Q: The target is a histidine kinase from Bacteroidota, possibly a single domain of it: MNEKPNLDYIQKISGGDQAFEEKLLAVIRKEIVVEIDEYQENMKELLLDKASENIHKLKHKISILGLEKGYKIAVEFEEELKRGDFCHKEQFDEILKNILTFINES

The starting antibody Fv is: VH: QVQLQQSGPELVRPGVSVKISCKGSGYTFTDYFMHWVKQSHAESLEWIGVILPGLGMANYNQKFKDKATMTVDISSSTAYLELARLTSEDSAIYYCARDPILERYSDYWGQGTLVTVSS VL: DIVMTQTPKFLLVSAGDKVTITCKASQSISNYLTWYQQKPGQSPKLLIYYASNRFAGVPDRFTGSGYGTDFTFTISTVQAEDLAVYFCQQSILNPLTFGGGTKVEIK

The two are predicted to dock like this:
Amino acid sequence: MNEKPNLDYIQKISGGDQAFEEKLLAVIRKEIVVEIDEYQENMKELLLDKASENIHKLKHKISILGLEKGYKIAVEFEEELKRGDFCHKEQFDEILKNILTFINES
Amino acid sequence: QVQLQQSGPELVRPGVSVKISCKGSGYTFTDYFMHWVKQSHAESLEWIGVILPGLGMANYNQKFKDKATMTVDISSSTAYLELARLTSEDSAIYYCARDPILERYSDYWGQGTLVTVSS
Amino acid sequence: DIVMTQTPKFLLVSAGDKVTITCKASQSISNYLTWYQQKPGQSPKLLIYYASNRFAGVPDRFTGSGYGTDFTFTISTVQAEDLAVYFCQQSILNPLTFGGGTKVEIK
């Protein structure tokens, strides 16, 4: 995956309001950790409908963190899980790993 | 199919508050940001702010920060705009407009709510 | 705030004429420029996003172009149903701001 998580979109929707930007990033960090944990648990238990719902929430945070290609992979993987297909699982899990690294370092 | 249905017109006296609603249907409410826009006359559109229903956060145009309060009720897929301490300058049509999370444009608008402030 | 200067304010044209509307931003907005149409008694409707992309269902007589500060919106052959006020809007910085509108009337 050549793209990296970044704050460009968060900065744009914050429109130069740094206090709002910081609050928005804090909310995303808090929620994304919980949502990733839920996704991983649902996948471990093969609760694919619930895992698909987790991906639905995660894909929006993926896009907000500037991952346009990652968003497309998430959309495809969400639909795959509804059919019991796992084609994009490894790519999606890599995206989540990169996001966790990014939010821990920033 | 996608609809943003706003509450009906308001005729109010100066100094009171009004709360207008915008109910979204035909889509997943939390997949979109909701903007509010004031139209004072045919050639005057002003952005009030945006609320992010999935995150429970709002960002306001500084001009409206002490005038407007945006909220959502996710369970009813409804956004609200409350306008405080109304004056004649607040008489306008108020629109809600949704913005896909990935994009930076409003693809659907509500029909507008006329607010008239008279003595 | 980014000021969006929209010209002209008013156009009276005949059906079949070409309509050209310009929008100038007080600072660069990249391609974060949207064109809306507002017919009498209606709410605004999306026509063009990111300066040049037509929204779904928008006829190809409507086009947009530009980048940075100078943007153009064109109706190649205006029709009677195109009677409306047209607005540009920037979406790169808060507060989001609109042009002053262009009223297009058909003879």

A: All the structures and binding effects here are predicted by computation, not measured.

Q: Numbering each chain sequentially, with H: for heavy, L: for light and no prefix for the target, can H:L55G be regarded as beneficial?

A: No, it is predicted to be detrimental. This CDR-H2 leucine grazes L24, V27, E31 and K61, whereas the glycine design cannot be placed reliably. Removing the side chain probably sacrifices hydrophobic contact and loosens the loop.

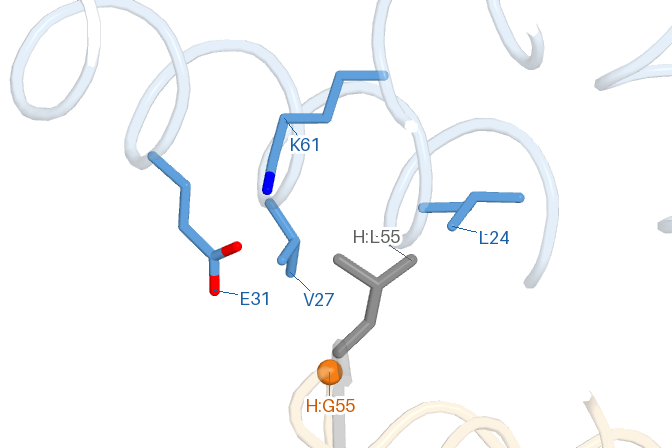
H:L55G overlaid on the parent's pose, with the old side chain gray, the new residue orange, and target residues L24, V27, E31 and K61 blue. Each close-up shows one of several predicted models, with close polar atoms joined by dashes; the description keeps to bonds found in a majority of the models.

Q: Does H:L102S with L:N94V compromise binding relative to the parent, the best design so far?

A: Yes, predicted binding suffers. In the parent, H:L102 in CDR-H3 rests against S63, and L:N94 in CDR-L3 against G15. The new design has no dependable binding geometry, and neither mutation can be blamed individually.

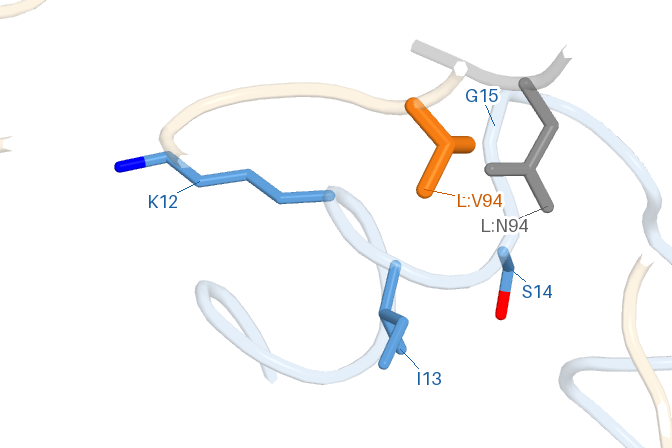
L:N94V with target residues K12, I13, S14 and G15.

Q: With H:L102I and L:N94S, is binding tightened or loosened?

A: Loosened, by the look of the prediction. Isoleucine moves the branch point beside S63, and serine shortens the side chain beside G15. Either could spoil the fit, but the new contacts are uncertain.

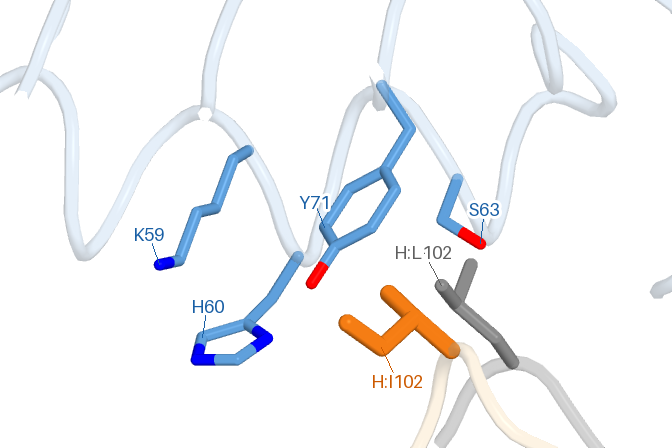
H:L102I with target residues K59, H60, S63 and Y71.

Q: Suppose I introduce H:A58N. What happens to binding?

A: Predicted binding decreases. This CDR-H2 alanine only brushes F20, and with asparagine no clear complex emerges. There may be little room for a larger residue.

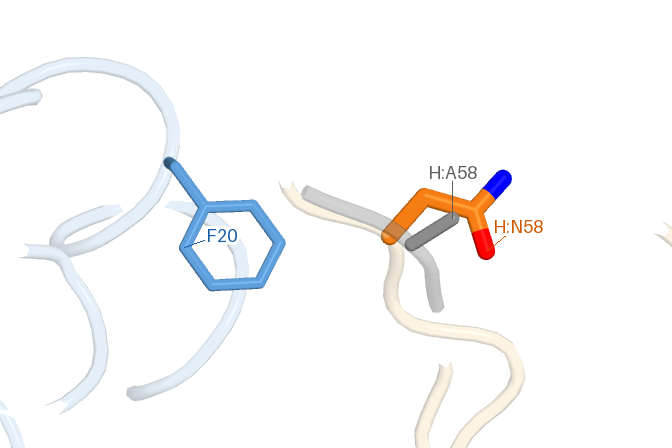
H:A58N overlaid on the parent's pose, with target residue F20.

Q: Is the effect of L:N94Y on affinity positive, negative or null?

A: Negative, as computed. Asparagine lies against G15 in a target loop, while tyrosine's placement is unresolved. Its ring may be too bulky so near the target's backbone.

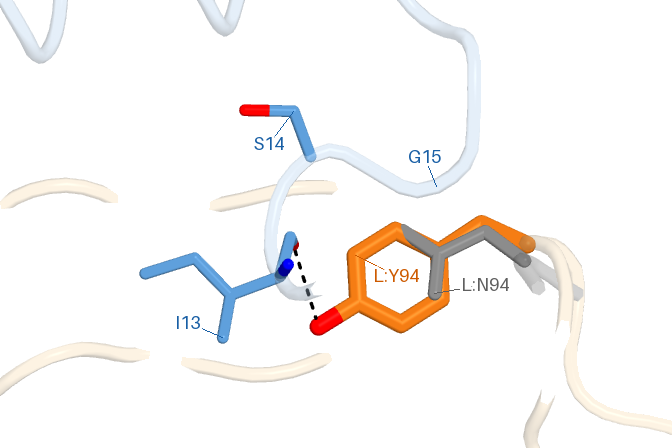
L:N94Y with target residues I13, S14 and G15.

Q: Is complex formation favored or disfavored by H:M57L with H:L102S?

A: Favored in the prediction, so both carry forward. In CDR-H2, H:L57 keeps methionine's packing against the helical residues F20, K23 and L24 but loses V27. H:S102 gives up S63 and just skims Y9. The contacts don't explain the gain, and this design alone cannot apportion it.

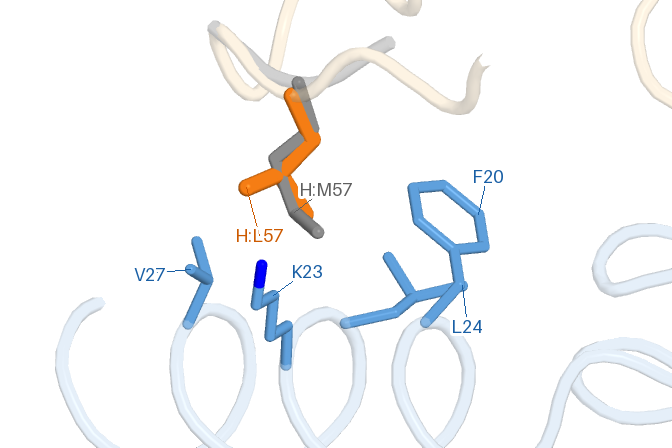
H:M57L with target residues F20, K23, L24 and V27.

Q: Is H:L55P beneficial for engaging the target?

A: No, it is modelled as detrimental. The parent's leucine now leans on V27, but the proline design finds no convincing orientation. Like glycine, proline has less hydrophobic reach, and it may also distort the loop.

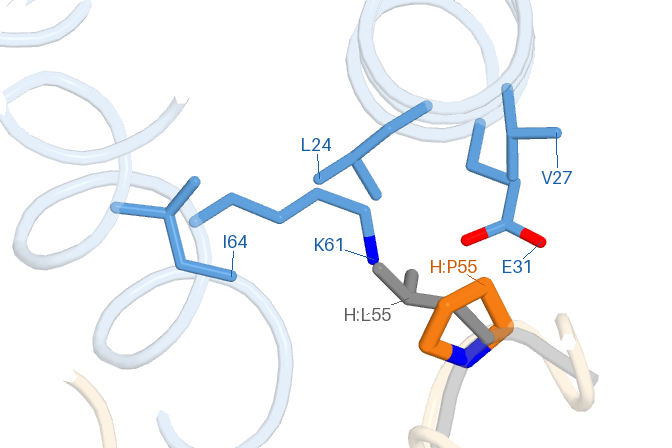
H:L55P with target residues L24, V27, E31, K61 and I64.

Q: Does H:D99Q compromise binding?

A: No, it's a large predicted improvement, and this design becomes the parent. The CDR-H3 aspartate has no lasting target contact, whereas glutamine hydrogen-bonds to Y9. Elsewhere, L:I92 gains packing against K12. The longer, neutral side chain plausibly reaches the tyrosine while avoiding the cost of burying a charge.

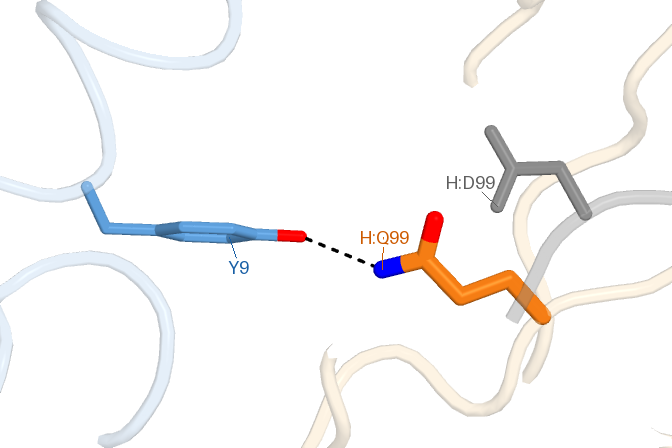
H:D99Q with target residue Y9.

Q: Does L:I92Y tighten or loosen binding?

A: It tightens predicted binding and is kept. Both residues at this CDR-L3 position lie against K12, so no new partner accounts for the gain. Tyrosine may suit lysine better, offering a ring for its hydrocarbon stem and a polar tip near its charge.

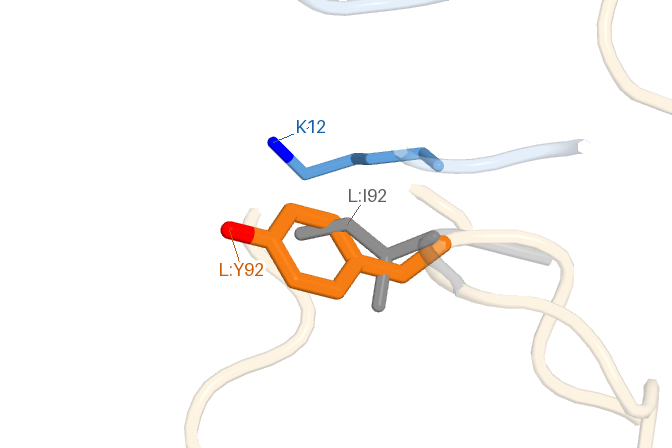
L:I92Y with target residue K12.

Q: What happens if I introduce H:A58L and L:N94M together?

A: Computed binding decreases sharply. In the parent, H:A58 lightly touches F20, while L:N94 makes a backbone-to-backbone hydrogen bond with K12, hydrogen-bonds to the backbone of I13 and packs against that residue. The new design yields no trustworthy arrangement. Crowding by leucine or loss of the asparagine amide could each contribute.

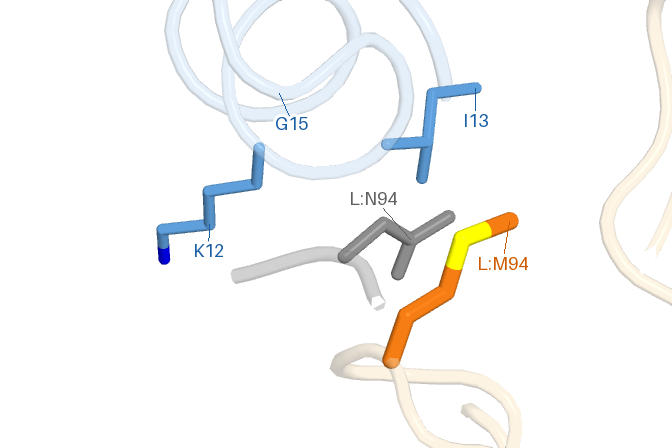
L:N94M with target residues K12, I13 and G15.

Q: Is the effect of the reversion H:L57M positive, negative or null?

A: Negative for predicted affinity. Leucine here contacts K23 and L24, and methionine adds F20, so the contacts don't explain the loss. Methionine's flexibility may make it costlier to fix in place. This isolates a preference for leucine, at least in the present parent.

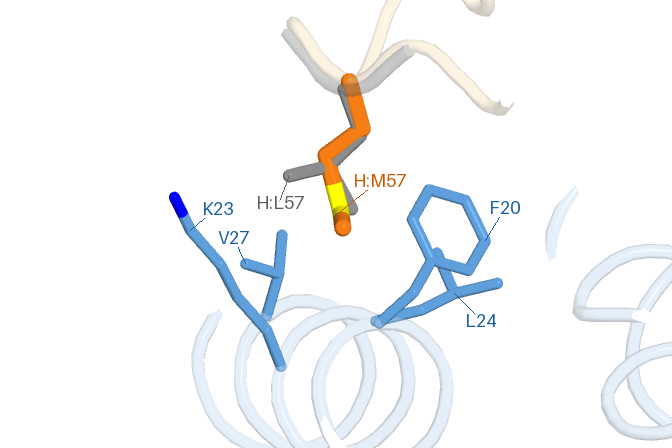
H:L57M with target residues F20, K23, L24 and V27.

Q: Does L:Y92Q favor or disfavor complex formation?

A: Neither; the prediction is about the same, and tyrosine stays. Glutamine still lies along K12. Elsewhere, H:F33 gains packing against I13, and the backbones of H:I101 and H:E103 gain hydrogen bonds to Y9, with no net benefit. The ring thus seems dispensable, and a long side chain with a polar end may be enough.

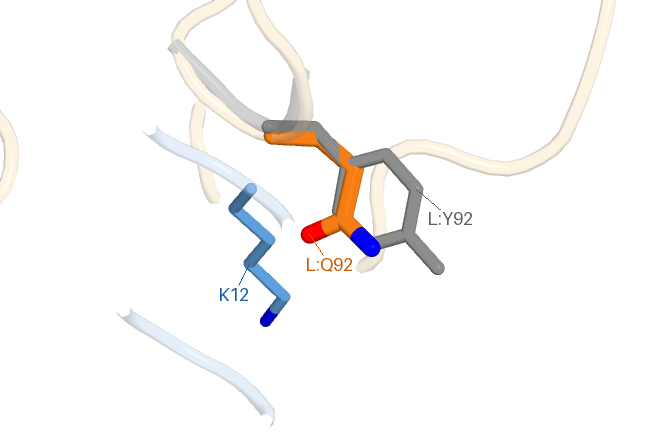
L:Y92Q with target residue K12.

Q: Can H:A58L on its own be regarded as beneficial?

A: No, it is predicted to be strongly detrimental. Alanine's glancing contact with F20 gives way to a poorly defined complex. As with asparagine, size is the likely problem. This mutation could account for the earlier paired loss, leaving the effect of L:N94M unknown.

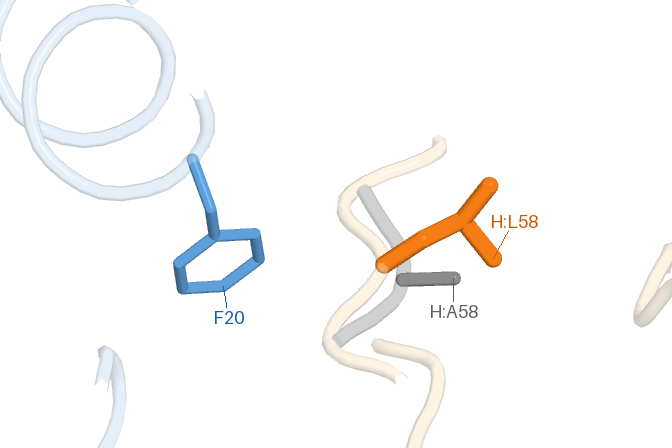
H:A58L overlaid on the parent's pose, with target residue F20.

Q: Does H:L52V compromise binding relative to the parent?

A: Yes, severely, according to the prediction. This CDR-H2 leucine just reaches F20 and L24, while valine holds no consistent contact, although H:F33 gains packing against Y9. Such light contacts hardly explain so large a loss; the shorter, beta-branched valine may also reshape the loop.

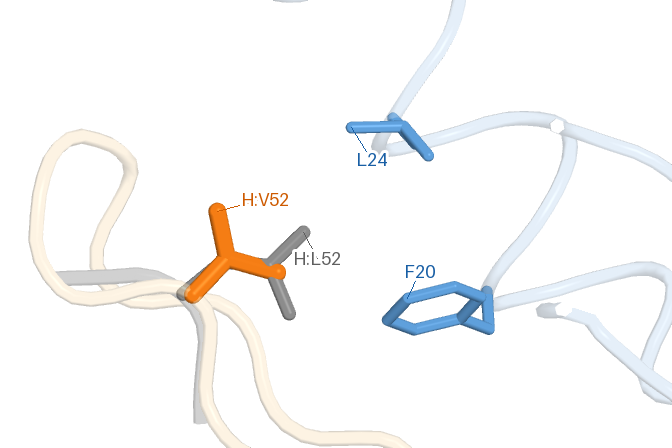
H:L52V with target residues F20 and L24.

Q: With H:N59L, is binding tightened or loosened?

A: Greatly loosened, as modelled. This CDR-H2 asparagine hydrogen-bonds to the backbone of S14 and sits against F20, whereas the leucine design cannot be positioned with confidence. Leucine is similar in size but its side chain cannot hydrogen-bond, which suggests that the amide matters.

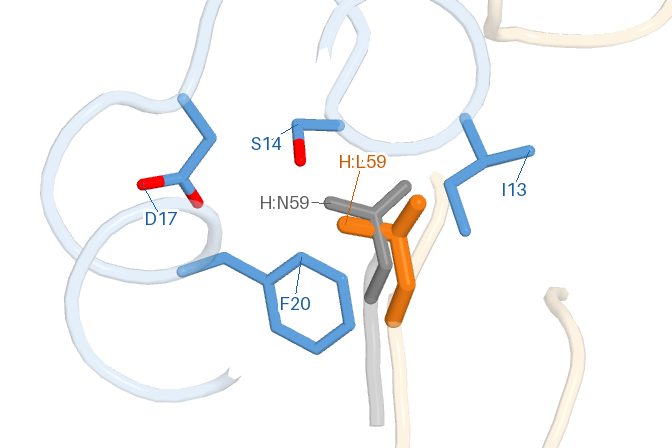
H:N59L with target residues I13, S14, D17 and F20.

Q: Suppose I introduce H:Q99F. What happens to binding?

A: It is expected to decrease. Phenylalanine loses glutamine's hydrogen bond to Y9 and finds no stable contact of its own. The backbone of H:I101 picks up a bond to Y9, apparently without making up the difference.

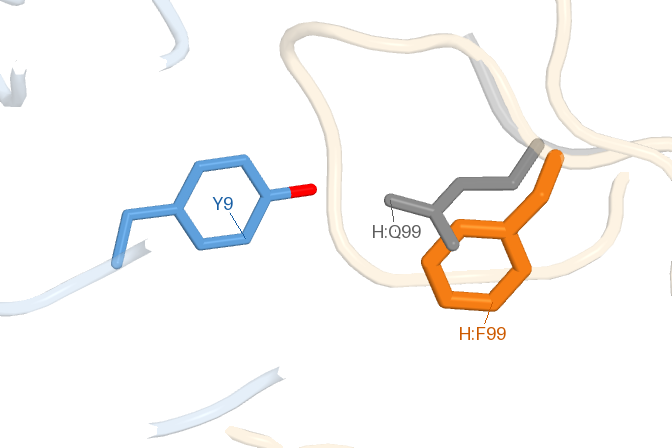
H:Q99F with target residue Y9.

Q: Is the effect of H:L55F on affinity positive, negative or null?

A: Positive in the prediction, and the mutation is kept. Leucine packs against V27, while phenylalanine spans L24, V27, I28, K61 and I64. H:L52 also settles against F20 and L24. The ring appears to fill a largely hydrophobic helical patch that glycine and proline are too small to cover.

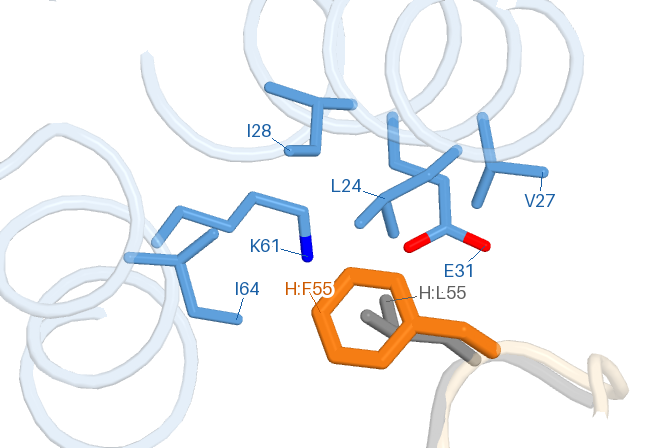
H:L55F with target residues L24, V27, I28, E31, K61 and I64.

Q: Which design comes out best overall?

A: The one carrying H:L55F, H:M57L, H:D99Q, H:L102S and L:I92Y. It is predicted to bind far better than the start, with a confidently modelled interface: VH: QVQLQQSGPELVRPGVSVKISCKGSGYTFTDYFMHWVKQSHAESLEWIGVILPGFGLANYNQKFKDKATMTVDISSSTAYLELARLTSEDSAIYYCARQPISERYSDYWGQGTLVTVSS VL: DIVMTQTPKFLLVSAGDKVTITCKASQSISNYLTWYQQKPGQSPKLLIYYASNRFAGVPDRFTGSGYGTDFTFTISTVQAEDLAVYFCQQSYLNPLTFGGGTKVEIK

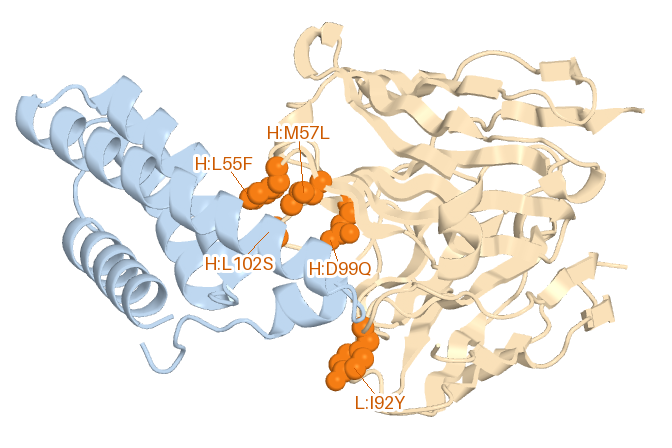
The whole final complex, with the target pale blue, the binder pale orange and side chains that differ from the start as orange spheres.

Q: What does this target want from a binder?

A: The predictions favor hydrophobic CDR-H2 side chains on the helical surface around F20, L24 and V27: leucine at H:52 and H:57, and phenylalanine at H:55, reaching to I28 and I64. They also favor amides at the hydrogen-bonding positions, with H:Q99 meeting Y9, and H:N59 and L:N94 meeting the backbone from K12 to S14. Beside K12, either tyrosine or glutamine serves at L:92.

The final model also has H:D31 hydrogen-bonding to H56 and H60, H:I101 against H60 and I64, H:S102 against Y71, H:R104 against Y9 and L:L93 against K12, though no design isolates their contributions.

The predictions argue against glycine or proline at H:55, methionine at H:57, aspartate or phenylalanine at H:99, and tyrosine at L:94. They weigh most heavily against shortening H:L52 to valine, or putting leucine in place of the small H:A58 or the hydrogen-bonding H:N59.